Scientist: The target is a bacterial DUF5615 domain-containing protein: MLPLLIDENLNHQILRGLRLRLPALDYIVAQNATLRGAADETVLEWAAEHGRILVTHDVNTVPRHAYDRVRADQPMPGVVLVPGNLGVGLAISELATLIECSTTAECVNQVFYLPI

The starting minibinder is: MESSEERRRRLRERIRKSAVNLKDMLEFMEETFGGDDDDDDDFPDITEDEYKEYYELFLEMQKRKRRRT

Predicted structure:
């Protein structure tokens, strides 16, 4: 099961539905991990330190910070971009597919733009 | 018959095609622009507009690779 970091702003209905679909979901919510209000760079650094794949709605800001980490040869375990206008049901289905069909190694240095 | 292995393989291929490998993208940009190889971590972070331009160029090159016959 992919180890996730759920960004503060991710729609809670998506996370709730994902938990129901995948009872063994391995996740941490950023606001519960002392990342409340943290800048995108800080959230990405924390995700890297803990080997977690970031799931976020920040489709316009997070990718360049992820790119900067890779350019600086810093760890980047992966990012999943969920557009804010993606339907909740589709977002849950797409995330579940990604989680079930991917390994941690396959996500390193990758940015996934939902829907896939 | 619904094969879990066949479904998983098809879904993994979709995932692979939709993913952006930032290391490949970085290597593409270095090859295309001939960046300074000795620069350390002091170079400025890219902007959102720069990232978008690099991303679109990278996707276009990926499309060219897929069109091979």
């Amino acid at each position: 099961m992919l180890p996730l970091l759920i960004d503060e702003n991710l729609n809670h209905q998506i996370l709730r539905g994902l938990r129901l679909r995948l009872p063994a979901l391995d996740y941490i919510v950023a606001q519960n991990a002392t990342l409340r209000g943290a800048a995108d760079e800080t959230v990405l650094e924390w995700a890297a330190e803990h080997g977690r794949i970031l799931v976020t709605h920040d489709v316009n800001t997070v990718p360049r910070h992820a790119y900067d980490r890779v350019r600086a040869d810093q760890p980047m375990p992966g990012v999943v971009l969920v557009p804010g206008n993606l339907g909740v049901g589709l977002a849950i289905s797409e995330l579940a597919t990604l989680i079930e069909c991917s390994t941690t190694a396959e996500c390193v240095n990758q940015v996934f733009y939902l829907p896939i | 018959m619904e094969s879990s292995e066949e479904r998983r393989r098809r879904l993994r291929e979709r995932i692979r095609k939709s993913a952006v490998n930032l290391k490949d993208m970085l290597e593409f940009m270095e090859e295309t622009f001939g960046g300074d190889d000795d620069d350390d971590d002091d170079f400025p972070d890219i902007t959102e507009d720069e990232y978008k331009e690099y991303y679109e160029l990278f996707l276009e090159m990926q499309k060219r690779k897929r069109r091979r016959t």

Colleague: All structures and outcomes here are predicted, and none is measured.

Scientist: Would a binder with Leu22 to Tyr and Phe43 to Tyr beat the starting sequence?

Colleague: Probably not; it is predicted to fall short. Tyr22 reaches the target's Pro63 and Tyr113 but loses Val70, so the ring may fit less well than leucine. Tyr43 keeps the loop's contact with target Arg71.

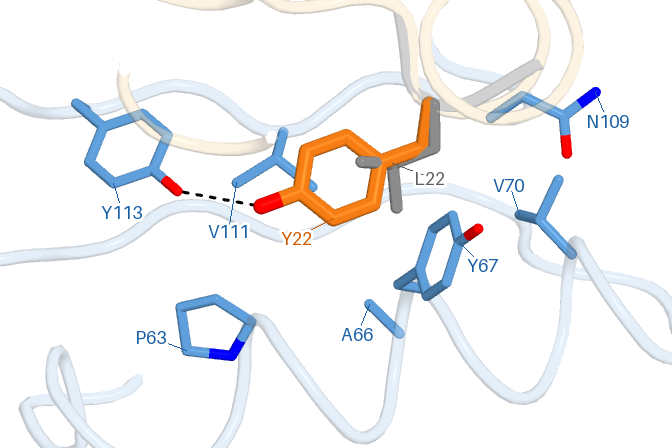
Leu22 to Tyr near target Tyr67, Val70 and Tyr113, with the old side chain gray, the new one orange and the target blue. These views use one predicted model apiece and draw its polar contacts as dashes; the description keeps to bonds found in a majority of the models.

Scientist: Is the mutant with Ser18 to Glu, Asp41 to Glu, Ile46 to Val and Tyr55 to Phe a weaker or stronger partner?

Colleague: Neither, the predictions suggest. Loop residue Val46 stops nestling against target Arg64 but keeps its backbone hydrogen bonds, and Phe55 still meets target Tyr113. Positions 18 and 41 show no change in contacts.

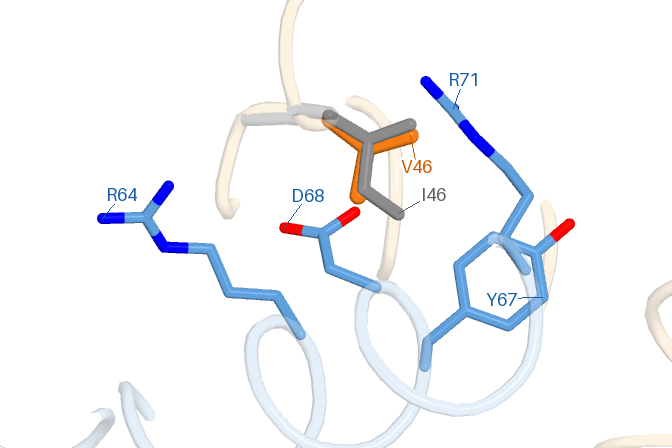
Ile46 to Val beside target Arg64, Tyr67 and Asp68.

Scientist: With Ala19 to Ser and Tyr51 to Phe, is binding tightened or loosened?

Colleague: Tightened, as modelled, so this becomes the parent sequence. Ser19, on the binder's strand, adds a hydrogen bond to target Gln110. Phe51, in the third helix, gives up one to target Tyr113 but stays against Pro63, Arg64 and Tyr67, suggesting the ring matters more than the hydroxyl. Either mutation could explain the gain.

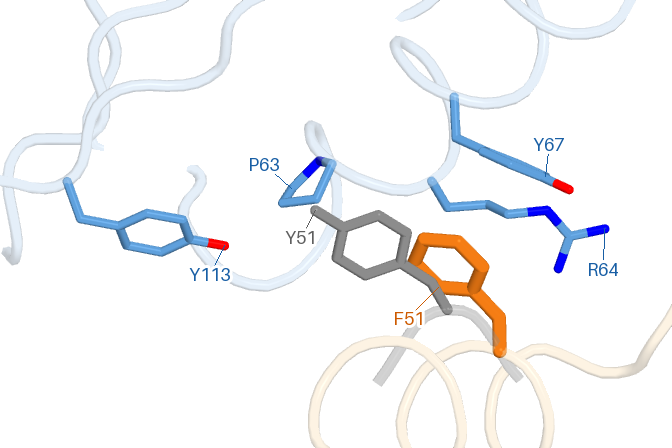
Tyr51 to Phe among target Pro63, Arg64, Tyr67 and Tyr113.

Scientist: What is your estimate for Ser19 to Tyr, Asp42 to Arg, Ile46 to Met and Tyr55 to Gly?

Colleague: They greatly weaken predicted binding. Tyr19 loses the hydrogen bond to target Gln110, and Gly55 has no ring to cover target Pro63 and Tyr113. Those losses may outweigh Met46 reaching target Tyr67. Arg42 finds no lasting partner.

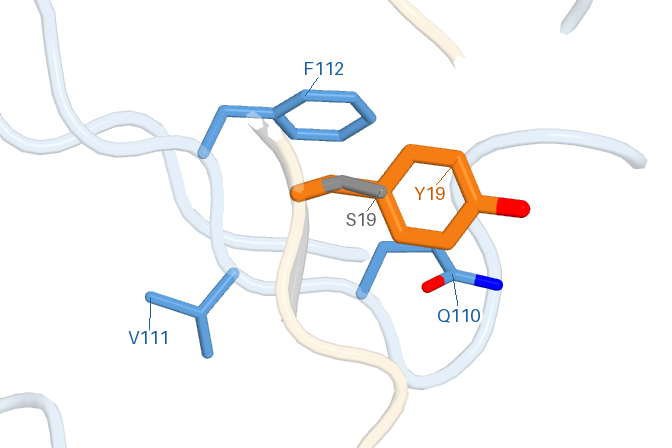
Ser19 to Tyr beside target Gln110 and Phe112.

Scientist: Would Ser18 to Asn, Phe43 to Pro, Tyr55 to Leu and Lys65 to Leu beat the parent sequence?

Colleague: Probably not; the prediction falls short. Pro43 lets go of target Arg71, and Leu55 loses target Pro63 and the hydrogen bond to Tyr113. Removing those rings may be the cost, since Asn18 keeps its contacts and position 65 has none.

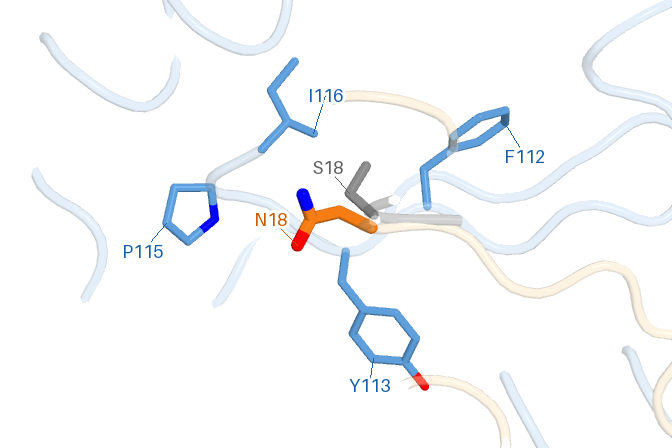
Ser18 to Asn near target Tyr113 and Ile116.

Scientist: Do Arg14 to Phe, Val20 to His, Leu22 to Lys and Ile46 to Asn make a weaker or stronger partner?

Colleague: Far weaker, computationally, with no reliable placement on the target. Val20 and Leu22 had joined backbone pairing with greasy contacts around target Val111 and Tyr113. Burying lysine's charge there is plausibly costly, though the mutations can't be separated.

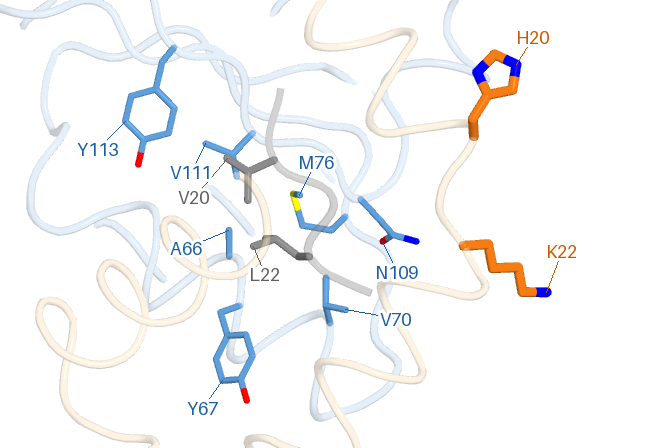
Leu22 to Lys and Val20 to His, laid onto the earlier design's pose near target Tyr67, Val111 and Tyr113.

Scientist: Do Leu11 to Ala and Lys23 to Met tighten or loosen binding?

Colleague: Seemingly neither, as modelled. Ala11, in the first helix, keeps target Cys101 but loses Thr97. Met23 stays against target Val70 without the salt bridge to Asp73. Both lost contacts look dispensable.

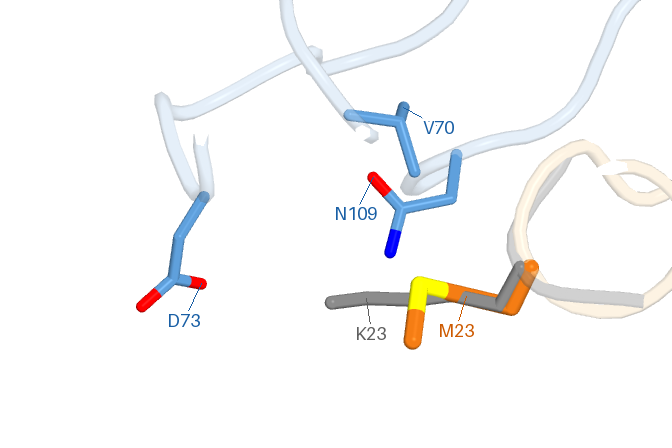
Lys23 to Met near target Val70, Asp73 and Asn109.

Scientist: How would you judge Arg8 to Gly, Leu11 to Ile, Ser19 to Gln and Phe51 to His?

Colleague: They weaken binding, by this estimate. Gln19 preserves the bond to target Gln110, but the more polar His51 loses target Pro63, and Ile11 loses Thr97. Gly8 removes only a marginal contact, though glycine may destabilize the helix.

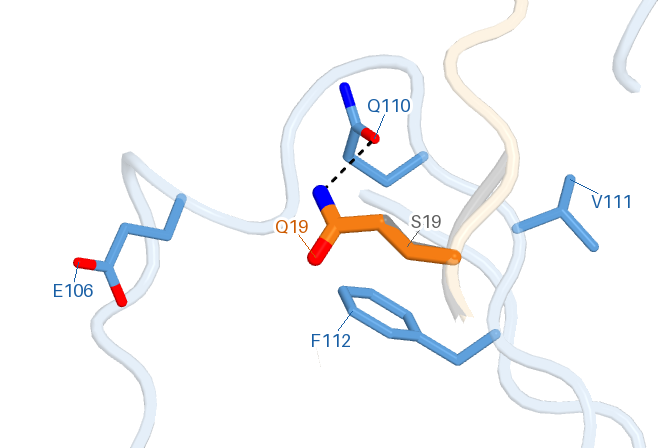
Ser19 to Gln beside target Gln110 and Phe112.

Scientist: Would Leu26 to Asp, Phe33 to Leu, Pro44 to Gly and Leu59 to Arg outdo the parent sequence?

Colleague: Most likely yes, by prediction, and all four carry forward. Asp26, in the second helix, adds a hydrogen bond to target Tyr67 and sits by the positive Arg71, which should suit an acid. Gly44's backbone bonds to that arginine, and Arg59 reaches target Tyr113. Leu33 stays out of contact. The credit can't be divided.

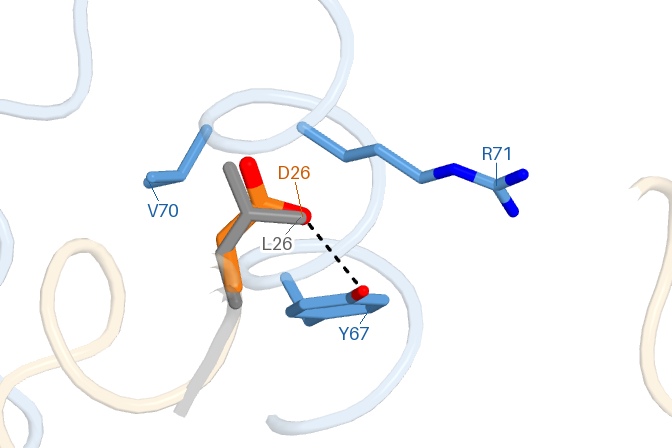
Leu26 to Asp near target Tyr67 and Arg71.

Scientist: Is the mutant with Leu11 to Lys, Val20 to Ile, Gly44 to Ala and Tyr55 to Leu weaker or stronger?

Colleague: Weaker, the prediction suggests. Lys11 and Ile20 keep their contacts, so the likelier causes are Ala44 losing the bond to target Arg71 and Leu55 only grazing target Pro63 and Tyr113.

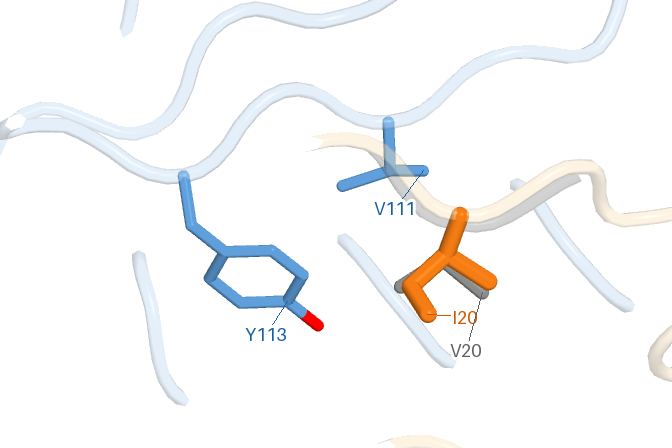
Val20 to Ile beside target Val111 and Tyr113.

Scientist: With Leu11 to Met, Arg14 to Ala, Tyr55 to Arg and Arg59 to Gln, is binding tighter or looser?

Colleague: Much looser, as computed. Met11 keeps its contacts, but Ala14 cannot bond to the backbone of target Ile116. Arg55 still bonds to target Tyr113 but leaves Pro63, and Gln59 disengages.

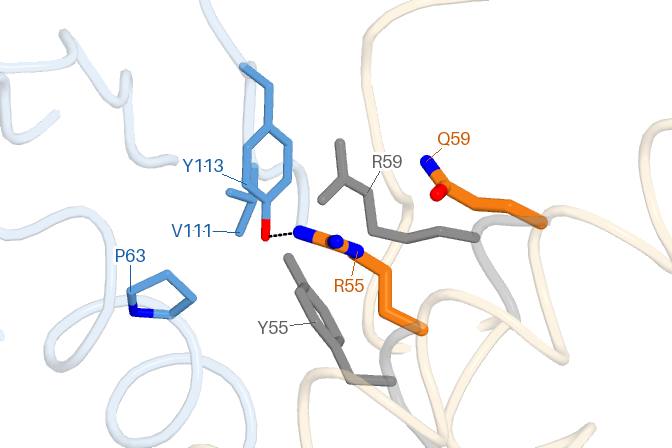
Tyr55 to Arg and Arg59 to Gln near target Pro63 and Tyr113.

Scientist: What do you estimate for Leu22 to Tyr with Asp26 to Gln?

Colleague: A large drop in predicted binding. Gln26 loses the hydrogen bond to target Tyr67. Tyr22 again reaches target Pro63 and Tyr113, while the binder's Tyr55 loses Pro63 and its bond to Tyr113. The larger residue may be crowding out a useful neighbor.

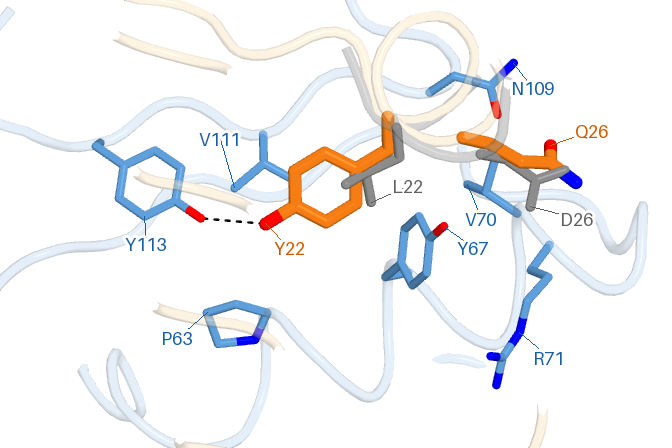
Leu22 to Tyr and Asp26 to Gln near target Pro63, Tyr67, Arg71 and Tyr113.

Scientist: Would Asn21 to Tyr and Gly44 to Glu beat the parent sequence?

Colleague: Probably not; they are expected to fall short. Tyr21 adds contact with target Asn109, but Glu44 loses the backbone bond to target Arg71. Glycine's flexibility may be what lets the loop make that bond.

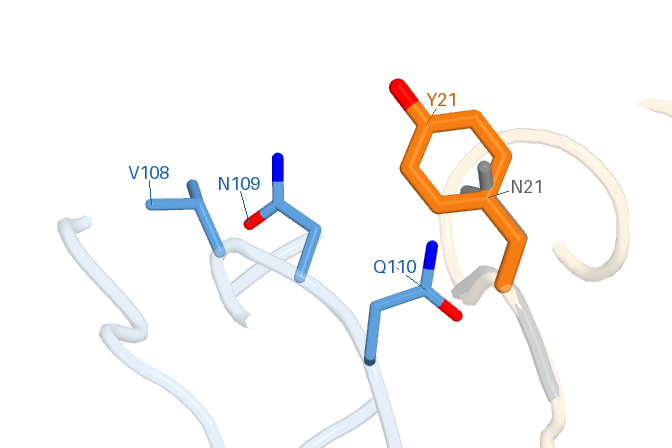
Asn21 to Tyr beside target Asn109 and Gln110.

Scientist: Do Lys23 to Arg and Glu48 to Asn give a weaker or stronger partner?

Colleague: Apparently neither, in the prediction. Arg23 retains the salt bridge to target Asp73 and adds a bond to Val70's backbone. Asn48 trades a salt bridge with target Arg64 for a hydrogen bond, so similar polar pairings survive.

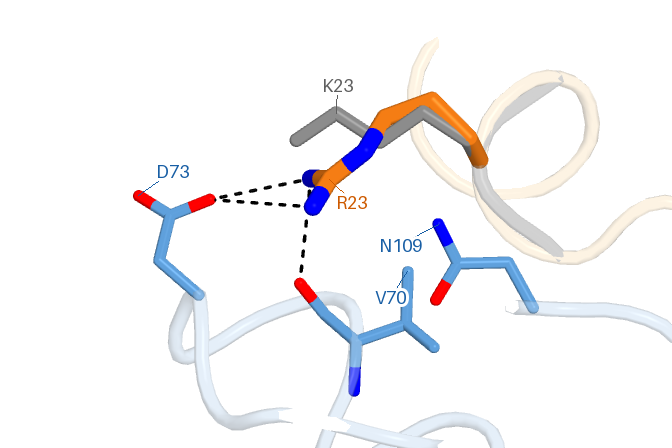
Lys23 to Arg near target Val70 and Asp73.

Scientist: With just Ser18 to Asn and Phe43 to Pro, is binding tightened or loosened?

Colleague: Greatly loosened, as modelled. Asn18 keeps its contacts, whereas Pro43 only brushes target Arg71, and the binder's Gly44 switches its bond from Arg71 to Arg64. Proline may be reshaping the loop, though it isn't tested alone.

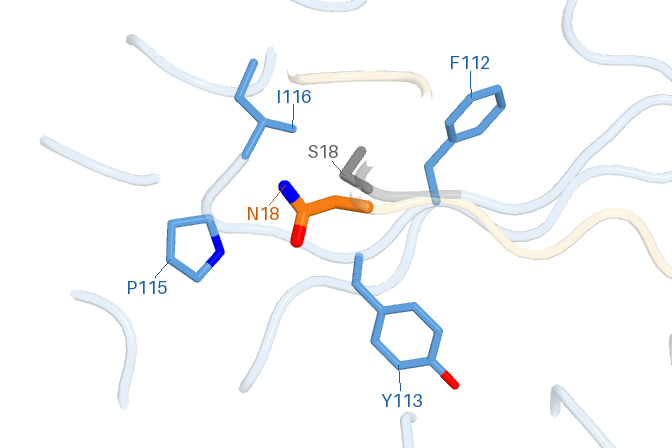
Ser18 to Asn near target Tyr113 and Ile116.

Scientist: And your estimate for Arg12 to Lys, Gly44 to Trp, Ile46 to Arg and Lys52 to Glu?

Colleague: Weaker predicted binding. Lys12 preserves contacts with target Cys101 and Glu106, and position 52 stays unengaged. The loop looks the likelier cause, as Trp44 and Arg46 lose backbone bonds to target Arg71 and Arg64, respectively.

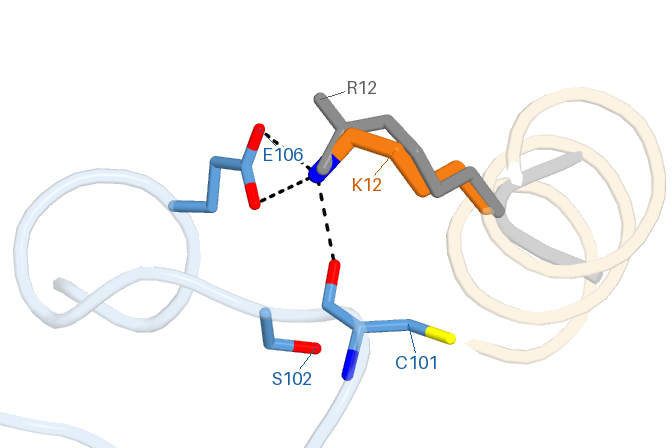
Arg12 to Lys near target Cys101 and Glu106.

Scientist: Would Ile15 to Val, Asp42 to Val, Glu48 to Ile and Phe51 to Gln outdo the parent sequence?

Colleague: Probably not; the prediction falls far short. Val42 and Ile48 forfeit salt bridges to target Arg71 and Arg64. Gln51 bonds to target Tyr113 but abandons the Pro63, Arg64 and Tyr67 patch. Val15, in the first helix, exchanges target Thr97 for Leu98.

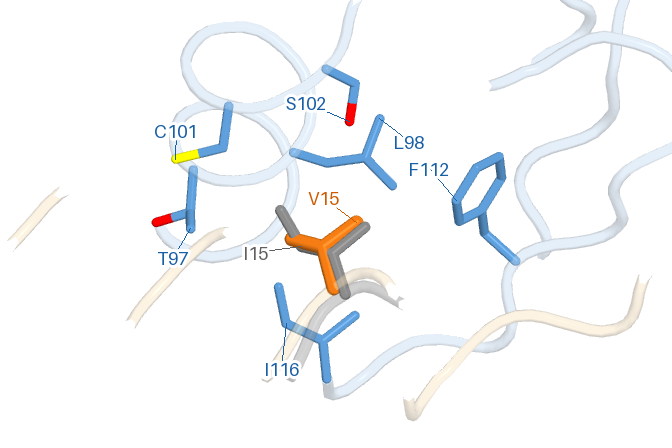
Ile15 to Val among target Thr97, Leu98, Phe112 and Ile116.

Scientist: Is the mutant with Ile15 to Thr, Met29 to Lys, Phe43 to Tyr and Phe51 to Trp weaker or stronger?

Colleague: Far weaker, by prediction. Thr15 brings a hydroxyl into a greasy site and loses target Thr97 and Ile116. Lys29 and Tyr43 only skim target Tyr67 and Arg71, respectively. Trp51 keeps its contacts, so those don't reveal whether its bulk hurts.

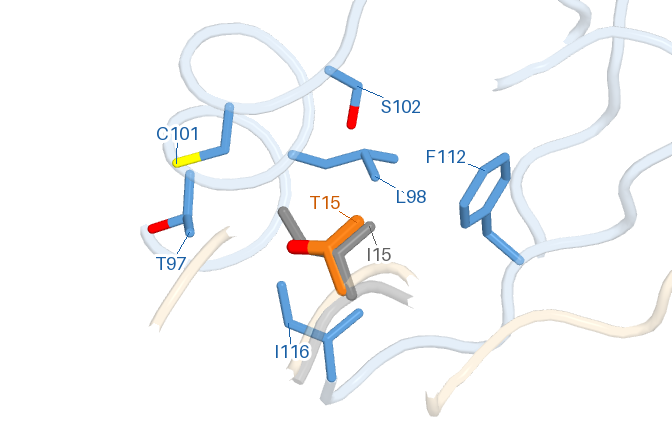
Ile15 to Thr among target Thr97, Leu98, Phe112 and Ile116.

Scientist: Which design comes out best?

Colleague: The one carrying Ser19, Asp26, Leu33, Gly44, Phe51 and Arg59, predicted to bind far better than the start: MESSEERRRRLRERIRKSSVNLKDMDEFMEETLGGDDDDDDDFGDITEDEFKEYYELFREMQKRKRRRT

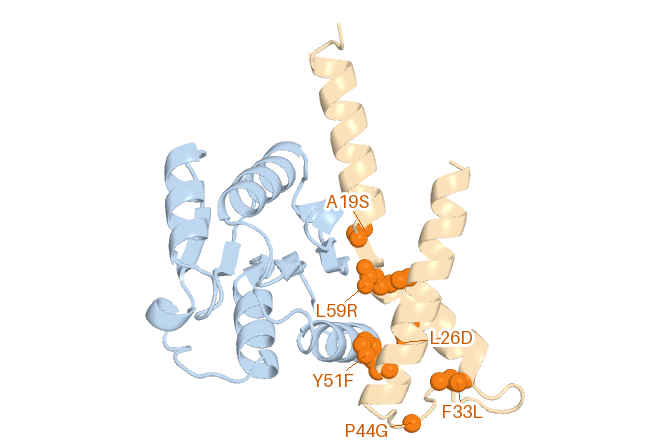
The final complex, with the target pale blue, the binder pale orange and side chains that differ from the start as orange spheres.

Scientist: What does this target want from a binder?

Colleague: The predictions favor backbone pairing with its Asn109 to Tyr113 stretch, supported by hydrophobic binder residues: Ile15 against target Phe112 and Ile116, Leu22 against Tyr67 and Val111, and rings at 51 and 55 around Pro63 and Tyr113. On the polar side, they favor Ser19 for target Gln110, Asp26 for Tyr67, and a loop with Phe43 and Gly44 meeting Arg71. Binder positions 11 and 23 look more forgiving.

Because the mutations come in groups, the cautions are inferences. The predictions disfavor tyrosine or lysine at binder position 22, shrinking Ile15, losing the rings at 51 or 55, proline at 43, and replacing Gly44.